# Reading a nanobody interface, swap by swap

An aspartate in an acidic loop of this target, a bacterial DUF4258 domain-containing protein, draws hydrogen bonds from a whole stretch of the starting nanobody's CDR2. The structures and binding changes described here are computational predictions, not experimental observations.

Target: MRKYVLSSHAKTVITERSIKTEWLEQVFAKPDKLDADPDDPDLKHAFGRIAEHGNRVLRVVYNDSVRPIMIVTVYFDRGMRNKP

Starting nanobody: QVQLVESGGGLVQAGGSLRLSCAASGSISDFNSMGWYRQAPGKERELVAAIYSGGTTKYADSVKGRFTISRDNAKNTVYLQMNSLKPEDTAVYYCNFRPGIFTPDGIHTGDYWGKGTPVTVSS

Predicted complex (target, then binder):
């Protein structure tokens, strides 16, 4: 798994929404779907279903143009319900 | 919640150079992109140059090789070095800031714009 750090925003939302590190790392390492950001070429969006959380889709947004990779935000994606 | 202060515009002879600056202040996100757009009278506002959250740059074809965008992240300031200026570069130049704030429904980048700084390139 690639090395990463969390942005200040990502740390906040992970805590506020009780997102498990295991879920983040599962999706970051082996996403069900990976898209480029439509507006910022330095950002990627990784999607993955979390079986132990109702098969909801977790979205991990990260900056792939810096090292270590910076996780920008993480959240359960309503727009991807029933897709990846 | 973001304020943009542009400087560096003015009158210059063709072949000359100018350096534009845009300082962002206020609620600055961890990740953002900044850029320069321009609008000449009777024309649509067009992208000149952008620098994205990871340092990737993009330029309009008309300015490639002549203009350079750069930023100082410690100062939240973006620069546009404009060399070999042509009368066709005459326009009002606007700073753009996109905070890169993400919501549960996606990315919301709510653009912020400077007031504009006029650049006139005389023959």
């Amino acid at each position: 798994m690639r090395k990463y750090v969390l942005s200040s925003h990502a740390k906040t939302v992970i805590t506020e929404r009780s997102i498990k590190t295991e879920w983040l790392e599962q999706v970051f390492a082996k996403p069900d779907k990976l898209d480029a950001d439509p507006d910022d070429p330095d950002l990627k969006h990784a999607f993955g279903r979390i079986a132990e959380h109702g098969n909801r889709v977790l979205r991990v947004v990260y900056n792939d143009s810096v090292r270590p990779i910076m996780i920008v935000t993480v959240y359960f994606d309503r727009g991807m319900r029933n897709k990846p | 919640q973001v304020q943009l202060v542009e400087s560096g515009g003015g009158l210059v002879q063709a072949g000359g150079s100018l350096r534009l600056s845009c300082a962002a202040s206020g609620s600055i996100s961890d990740f953002n992109s900044m850029g320069w757009y321009r609008q000449a009278p009777g024309k649509e506002r067009e992208l000149v140059a952008a620098i994205y959250s990871g340092g990737t740059t993009k330029y309009a074809d008309s300015v490639k090789g002549r203009f350079t965008i750069s930023r100082d992240n410690a100062k939240n300031t973006v620069y546009l070095q404009m060399n070999s200026l042509k009368p066709e570069d005459t326009a009002v130049y606007y700073c753009n800031f996109r905070p890169g704030i993400f919501t549960p429904d996606g990315i919301h980048t709510g653009d912020y714009w400077g007031k504009g700084t006029p650049v006139t390139v005389s023959s």

That aspartate is Asp42, with both chains numbered sequentially rather than by an antibody scheme. Nearby, the target's strands offer Leu43, Val61 and Val72 as a hydrophobic surface. Each mutant is built on and compared with the parent sequence, the best design so far. Swaps always refer to nanobody residues.

## 1. Y52R/F102K

Tyr52 in CDR2 rests against the target's Asp40 and Pro41, and Phe102 in CDR3 against its Leu43, Val61 and Thr73. The mutant underperforms badly in silico and has no reliable pose. Trading rings for charged chains probably sacrifices packing, though either swap could be responsible.

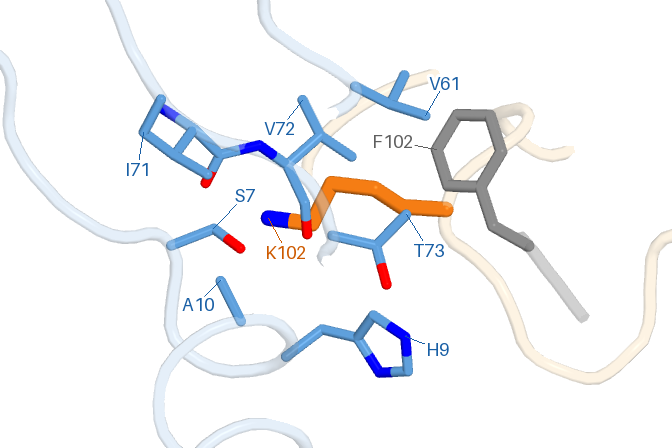
F102K laid onto the parent's pose near target Val61, Val72 and Thr73, with the old side chain gray, the new one orange and target residues blue. Throughout, dashed lines are the polar contacts of just the one model drawn; the text goes by what most predictions agree on, which may be fewer bonds.

## 2. S53F

Ser53 in CDR2 hydrogen-bonds to the target's Asp40 and Asn63. Phenylalanine comes out behind in the prediction, with the binding mode left uncertain. This polar spot seems to need a hydroxyl close to the backbone, which the ring cannot supply.

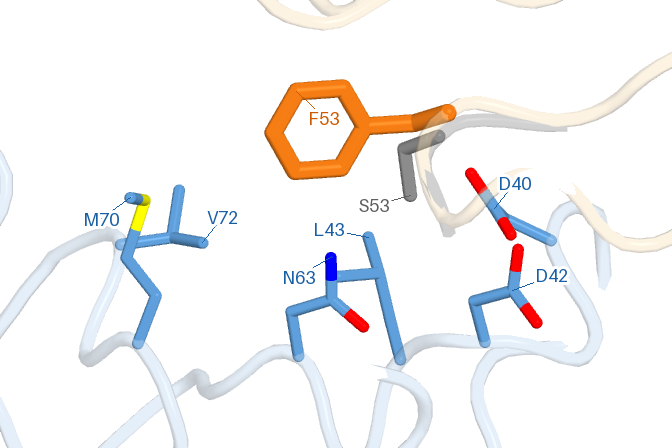
S53F with target Asp40, Asp42 and Asn63.

## 3. G55R/P104V/G106R

The backbones of Gly55 in CDR2 and Gly106 in CDR3 bond to target Asp42 and Tyr75, respectively, while Pro104 grazes the stretch from Tyr75 to Arg78. This combination underperforms in silico and cannot be placed with confidence. Glycine and proline shape turns, so the loops may be distorted.

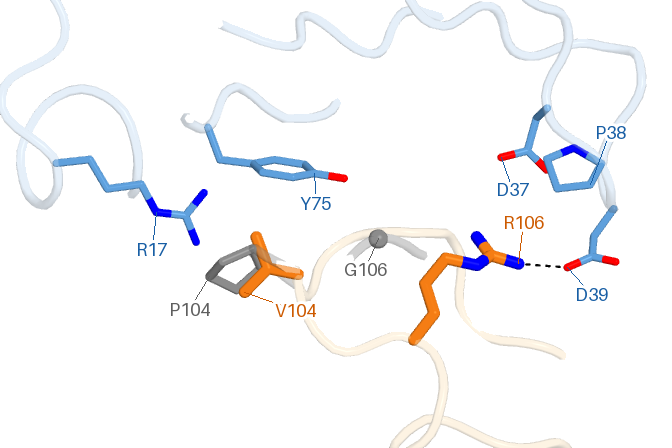
P104V and G106R with target Arg17, Asp37, Asp39 and Tyr75.

## 4. D30T/G54R/T103W

Asp30 in CDR1 touches target Ser7 and bonds to the backbone of Ser8 and His9. Gly54 and Thr103 use their backbones to bond to target Asp42 and Tyr75. The prediction puts this mutant far behind, without a dependable pose. Added bulk at 54 or 103 may displace those backbone bonds.

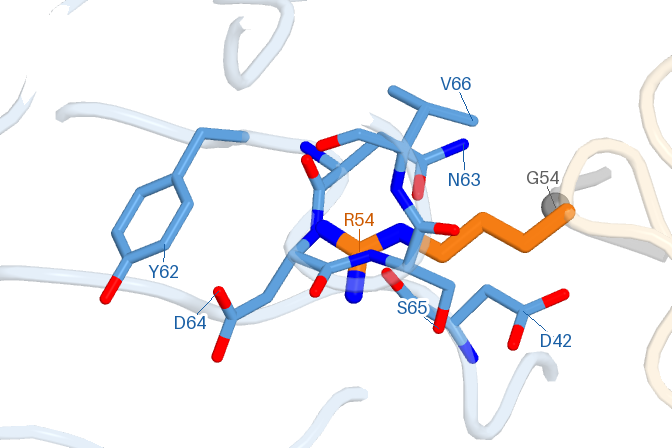
G54R laid onto the parent's pose, near target Asp42, Asn63 and Val66.

## 5. N32Y/T109N/G110A

Asn32 in CDR1 and Thr109 and Gly110 in CDR3 make no lasting contact with the target. The mutant outperforms the parent in silico and replaces it. The new residues make no steady contact either, while Phe31 stops packing on target Asn63 and Thr56 on target Pro41. These contacts do not explain the gain.

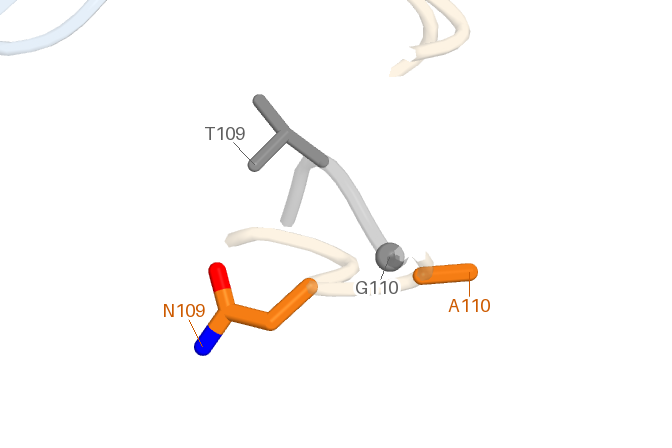
T109N and G110A, with the old binder laid onto the new pose and no target residue near enough to draw.

## 6. S53G/T56V/T103I

Ser53 bonds to target Asp40, Thr56 bonds to Asp42 through both backbone and side chain, and Thr103 now only brushes target Tyr75. The mutant comes out far behind in the prediction, its placement unresolved. Every swap removes a hydroxyl, and those facing the aspartates are plausible losses.

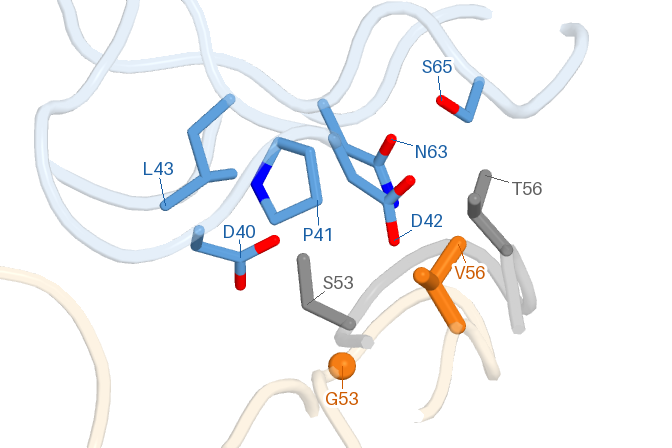
S53G and T56V with target Asp40, Pro41 and Asp42.

## 7. F31H/H108Y

Phe31 in CDR1 lies against target Val72, whereas His108 in CDR3 has no steady partner. The pair comes out ahead in the prediction and is carried into the parent sequence. His31 keeps the Val72 contact, Tyr108 stays unengaged, and Phe102 now reaches Val72 too. Improved packing there may help, but neither swap can be credited alone.

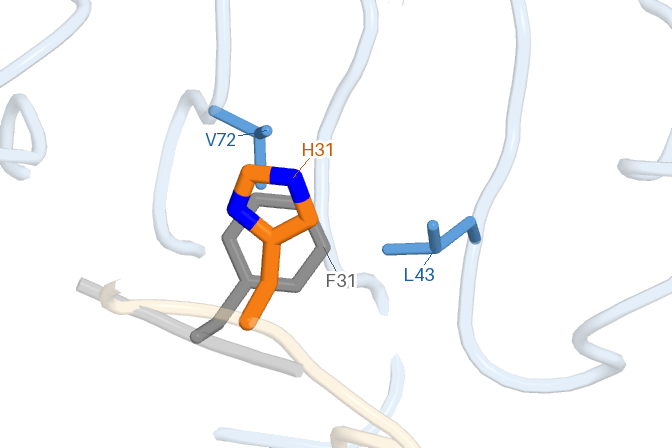
F31H with target Leu43 and Val72.

## 8. D105E

Asp105 in CDR3 makes only glancing contact with target Arg78. Glutamate comes out about level in the prediction, so the parent stays. The longer side chain forms a salt bridge with Arg78, but Phe102 loses target Val72, and the effects may cancel.

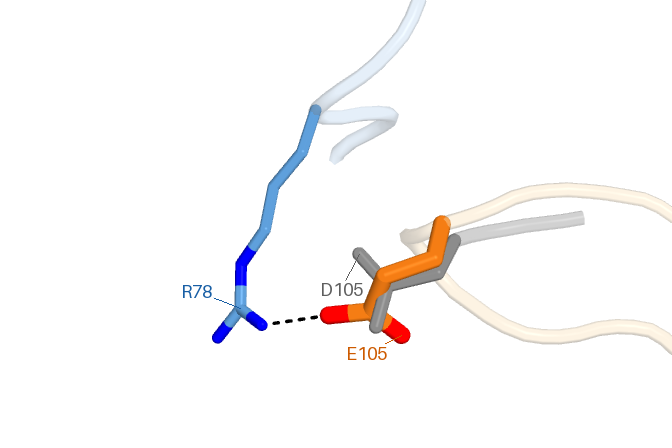
D105E with target Arg78.

## 9. R98P

Arg98 in CDR3 forms a salt bridge with target Asp39. In silico, proline underperforms by a wide margin and gives no trustworthy pose. Losing the arginine's grip on the acidic loop is a likely cause, and proline may also strain the base of CDR3.

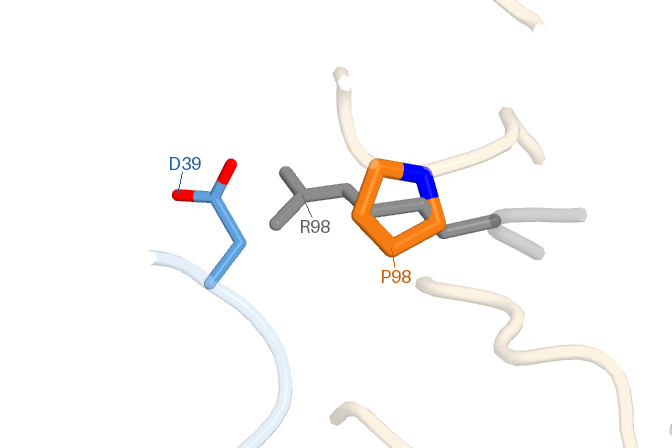
R98P with target Asp39.

## 10. D30E/T56I/R98K

Asp30 contacts target Ser7 and Ser8, Thr56 packs on Pro41 and bonds to Asp42, and Arg98 pairs with Asp39. The mutant lands far behind in the prediction, with no settled pose. Although both charges survive, their geometry changes, and isoleucine lacks the hydroxyl of Thr56. Any of these could matter.

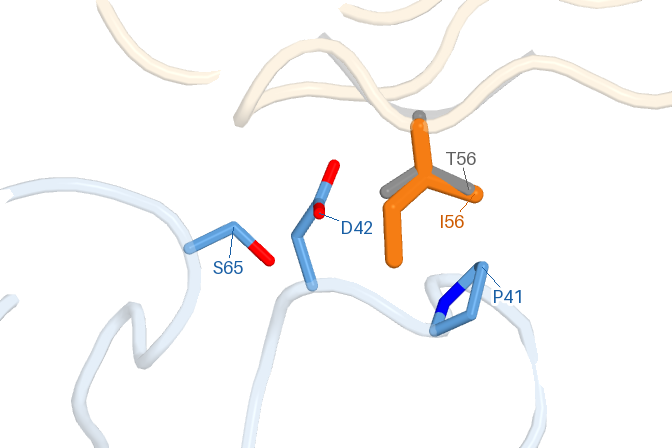
T56I with target Pro41, Asp42 and Ser65.

## 11. T103I

In this parent, the backbone of Thr103 bonds to target Tyr75. Isoleucine underperforms in silico. It has no steady target contact, and a new salt bridge between nanobody Asp105 and target Arg17 does not make up the difference. Because the lost bond came from the backbone, the larger side chain probably shifts the loop.

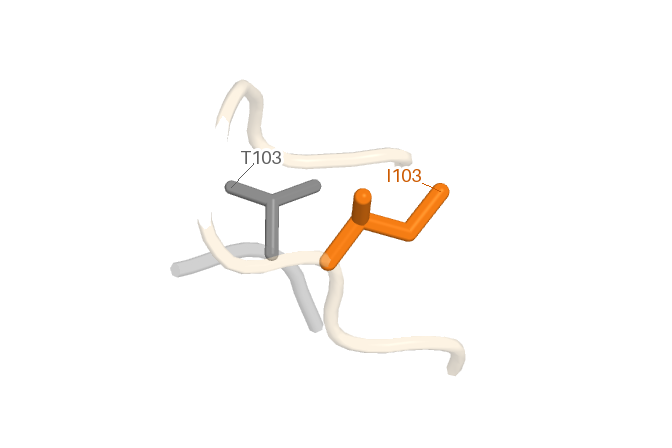
T103I, with no target residue close enough to show.

## 12. S53V/R98K

Ser53 and Arg98 hold the target's acidic loop at Asp40 and Asp39. Swapping both leaves the mutant far behind in the prediction and its pose in doubt. Valine cannot replace the serine's side-chain bond, and lysine may be a poor substitute for arginine's broad charged tip.

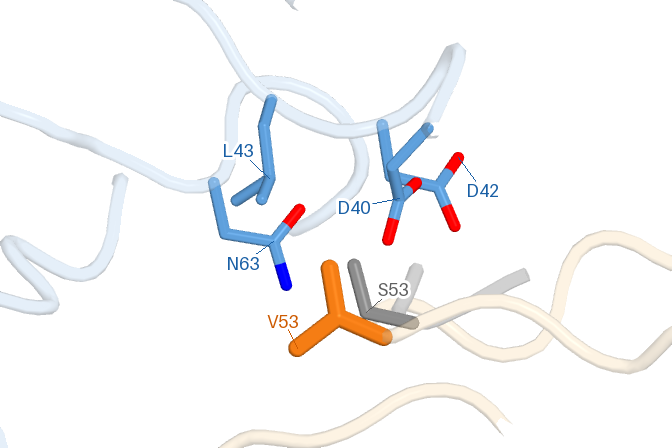
S53V with target Asp40, Asp42 and Asn63.

## 13. S53Y/G54L/N109H

Ser53 and Gly54 bond to target Asp40 and Asp42, and in the current parent Asn109 bonds to Asp39. This mutant underperforms heavily in silico, and no convincing pose emerges. Tyrosine carries its hydroxyl much farther out than serine, and leucine may crowd the turn.

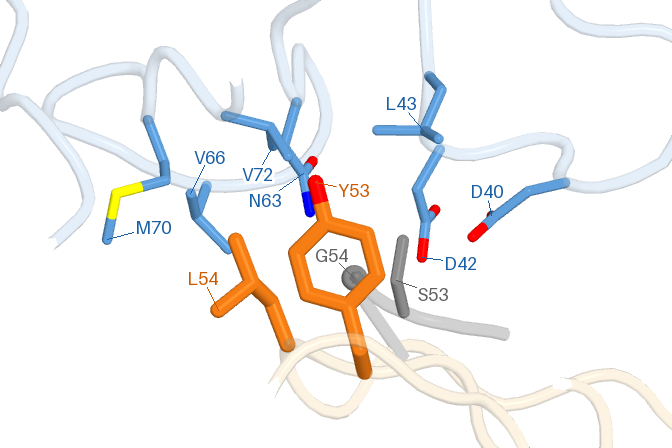
S53Y and G54L with target Asp40, Asp42, Asn63 and Val66.

## 14. Y52S/G54E/P104Y

Tyr52 covers target Asp40 and Pro41, and Gly54 bonds to Asp42. Pro104 packs against target Tyr75 and Arg78, sharing a backbone bond with the latter. The prediction places the mutant far behind, with no reliable binding mode. Possible causes include the lost ring at 52, an acid beside the target's aspartates, and a reshaped CDR3.

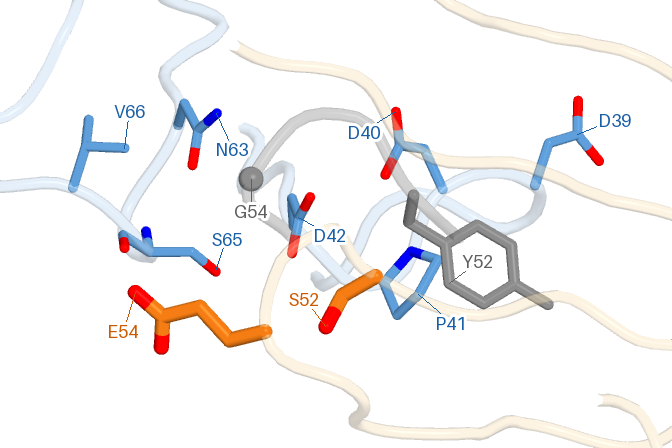
Y52S and G54E with target Asp39, Asp40, Pro41 and Asp42.

## 15. Y52Q

Here Tyr52, lying over target Asp40 and Pro41, is the only residue changed. Glutamine underperforms sharply in silico and leaves the pose undefined. Together with the arginine and serine mutants, this suggests that the site needs a flat aromatic face, a common partner for proline.

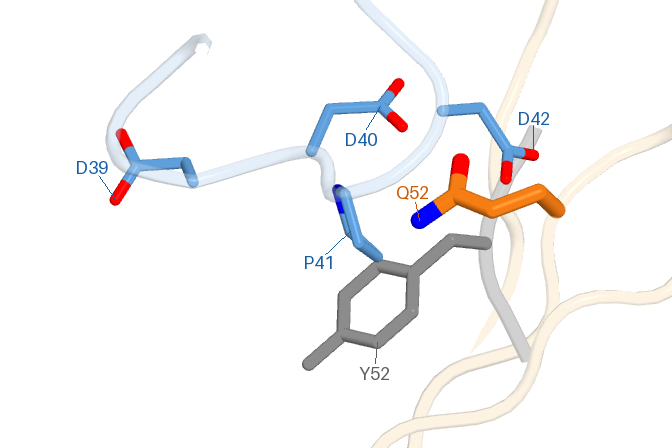
Y52Q with target Asp39, Asp40, Pro41 and Asp42.

## 16. N109T

This swap restores the starting threonine in place of Asn109, which bonds to target Asp39. It comes out behind in the prediction. Thr109 makes no steady contact, and Phe102 slips off target Val72. Asparagine's amide probably has the right reach for Asp39, which suggests that it contributed to the gain in mutant 5.

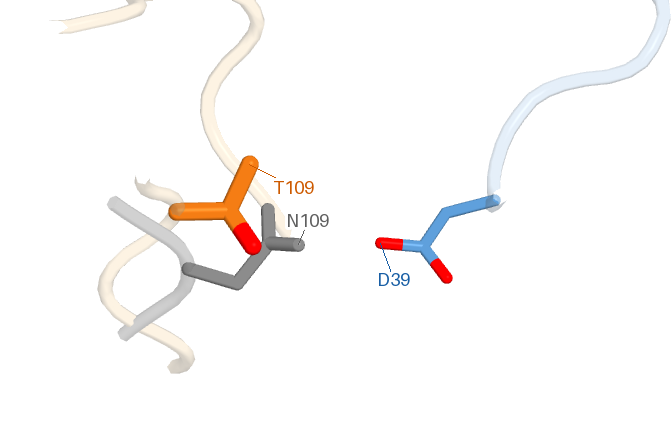
N109T with target Asp39.

## 17. S53R/N109M

Ser53 and Asn109 hydrogen-bond to target Asp40 and Asp39, respectively. The mutant underperforms severely in silico, lacking a credible pose. Arginine complements the loop's charge but is probably too long to stand in for serine, and methionine offers no amide for Asp39.

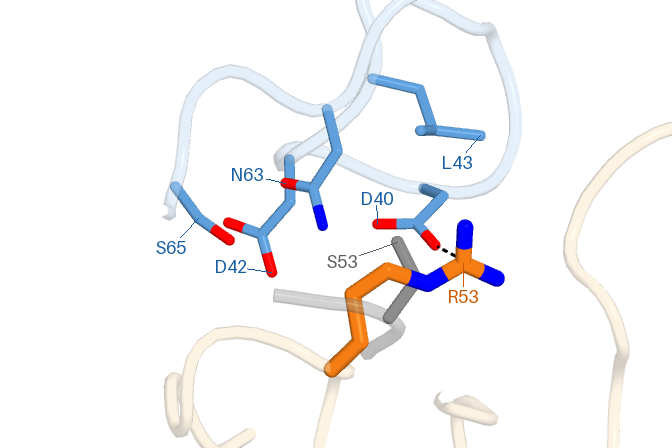
S53R with target Asp40, Asp42 and Asn63.

## 18. G100L

Gly100 in CDR3 has no persistent contact with the target. Leucine comes out far ahead in the prediction and is kept. It only lightly touches target Leu43 and Val72, while nanobody Ile107 gains packing on Val61 and Asp30 loses its contacts with Ser7 and Ser8. So light a touch hardly explains the size of the gain; leucine may also help seat CDR3 on the hydrophobic strands.

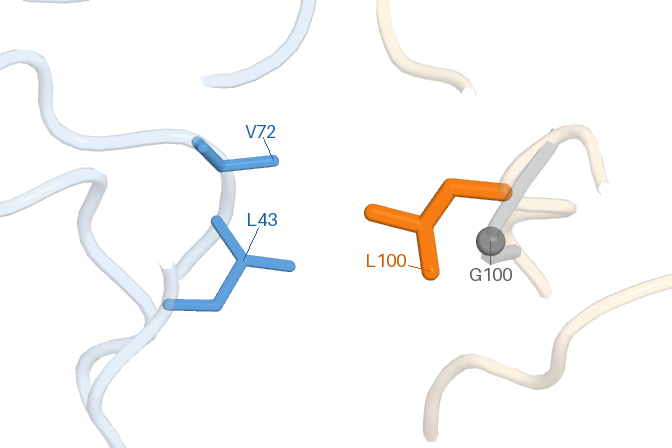
G100L with target Leu43 and Val72.

## What the target wants from a binder

The best design is mutant 18, which carries F31H/N32Y/G100L/H108Y/T109N/G110A. It far outperforms the start in silico, and its interface is predicted with confidence.

Final nanobody: QVQLVESGGGLVQAGGSLRLSCAASGSISDHYSMGWYRQAPGKERELVAAIYSGGTTKYADSVKGRFTISRDNAKNTVYLQMNSLKPEDTAVYYCNFRPLIFTPDGIYNADYWGKGTPVTVSS

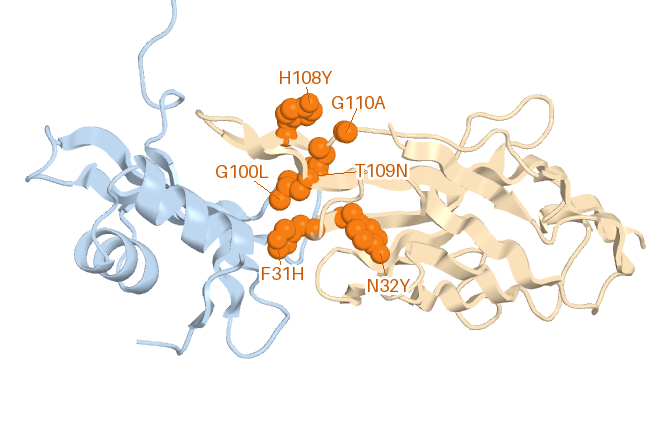
The final complex, with the target pale blue, the nanobody pale orange and side chains that differ from the start as orange spheres.

At the target's acidic loop, the predictions favor leaving CDR2 intact. That means an aromatic Tyr52 over Pro41, a small hydroxyl-bearing Ser53 for Asp40 and Asn63, and Gly54, Gly55 and Thr56 bonding to Asp42, although those three were only changed alongside other swaps. Target Asp39 is best met by Arg98. Asparagine is also preferred to threonine at nanobody position 109, even though its bond is not among the final design's main contacts.

On the target's strands, the predictions favor rings and hydrophobic side chains: His31 on Val72, Phe102 on Val72, Thr73 and the neighboring helix's His9, Ile107 on His45 and Val61, and Leu100 close to Leu43. Asp105 pairs with target Arg78 in the final model, and lengthening it brought no gain when tried earlier.

The predictions argue against removing the ring at 52, adding bulk in the CDR2 turn, stripping its hydroxyls, or placing proline at 98 or isoleucine at 103. Charge matching alone appears insufficient, since every mutant that put an arginine into CDR2 came out behind.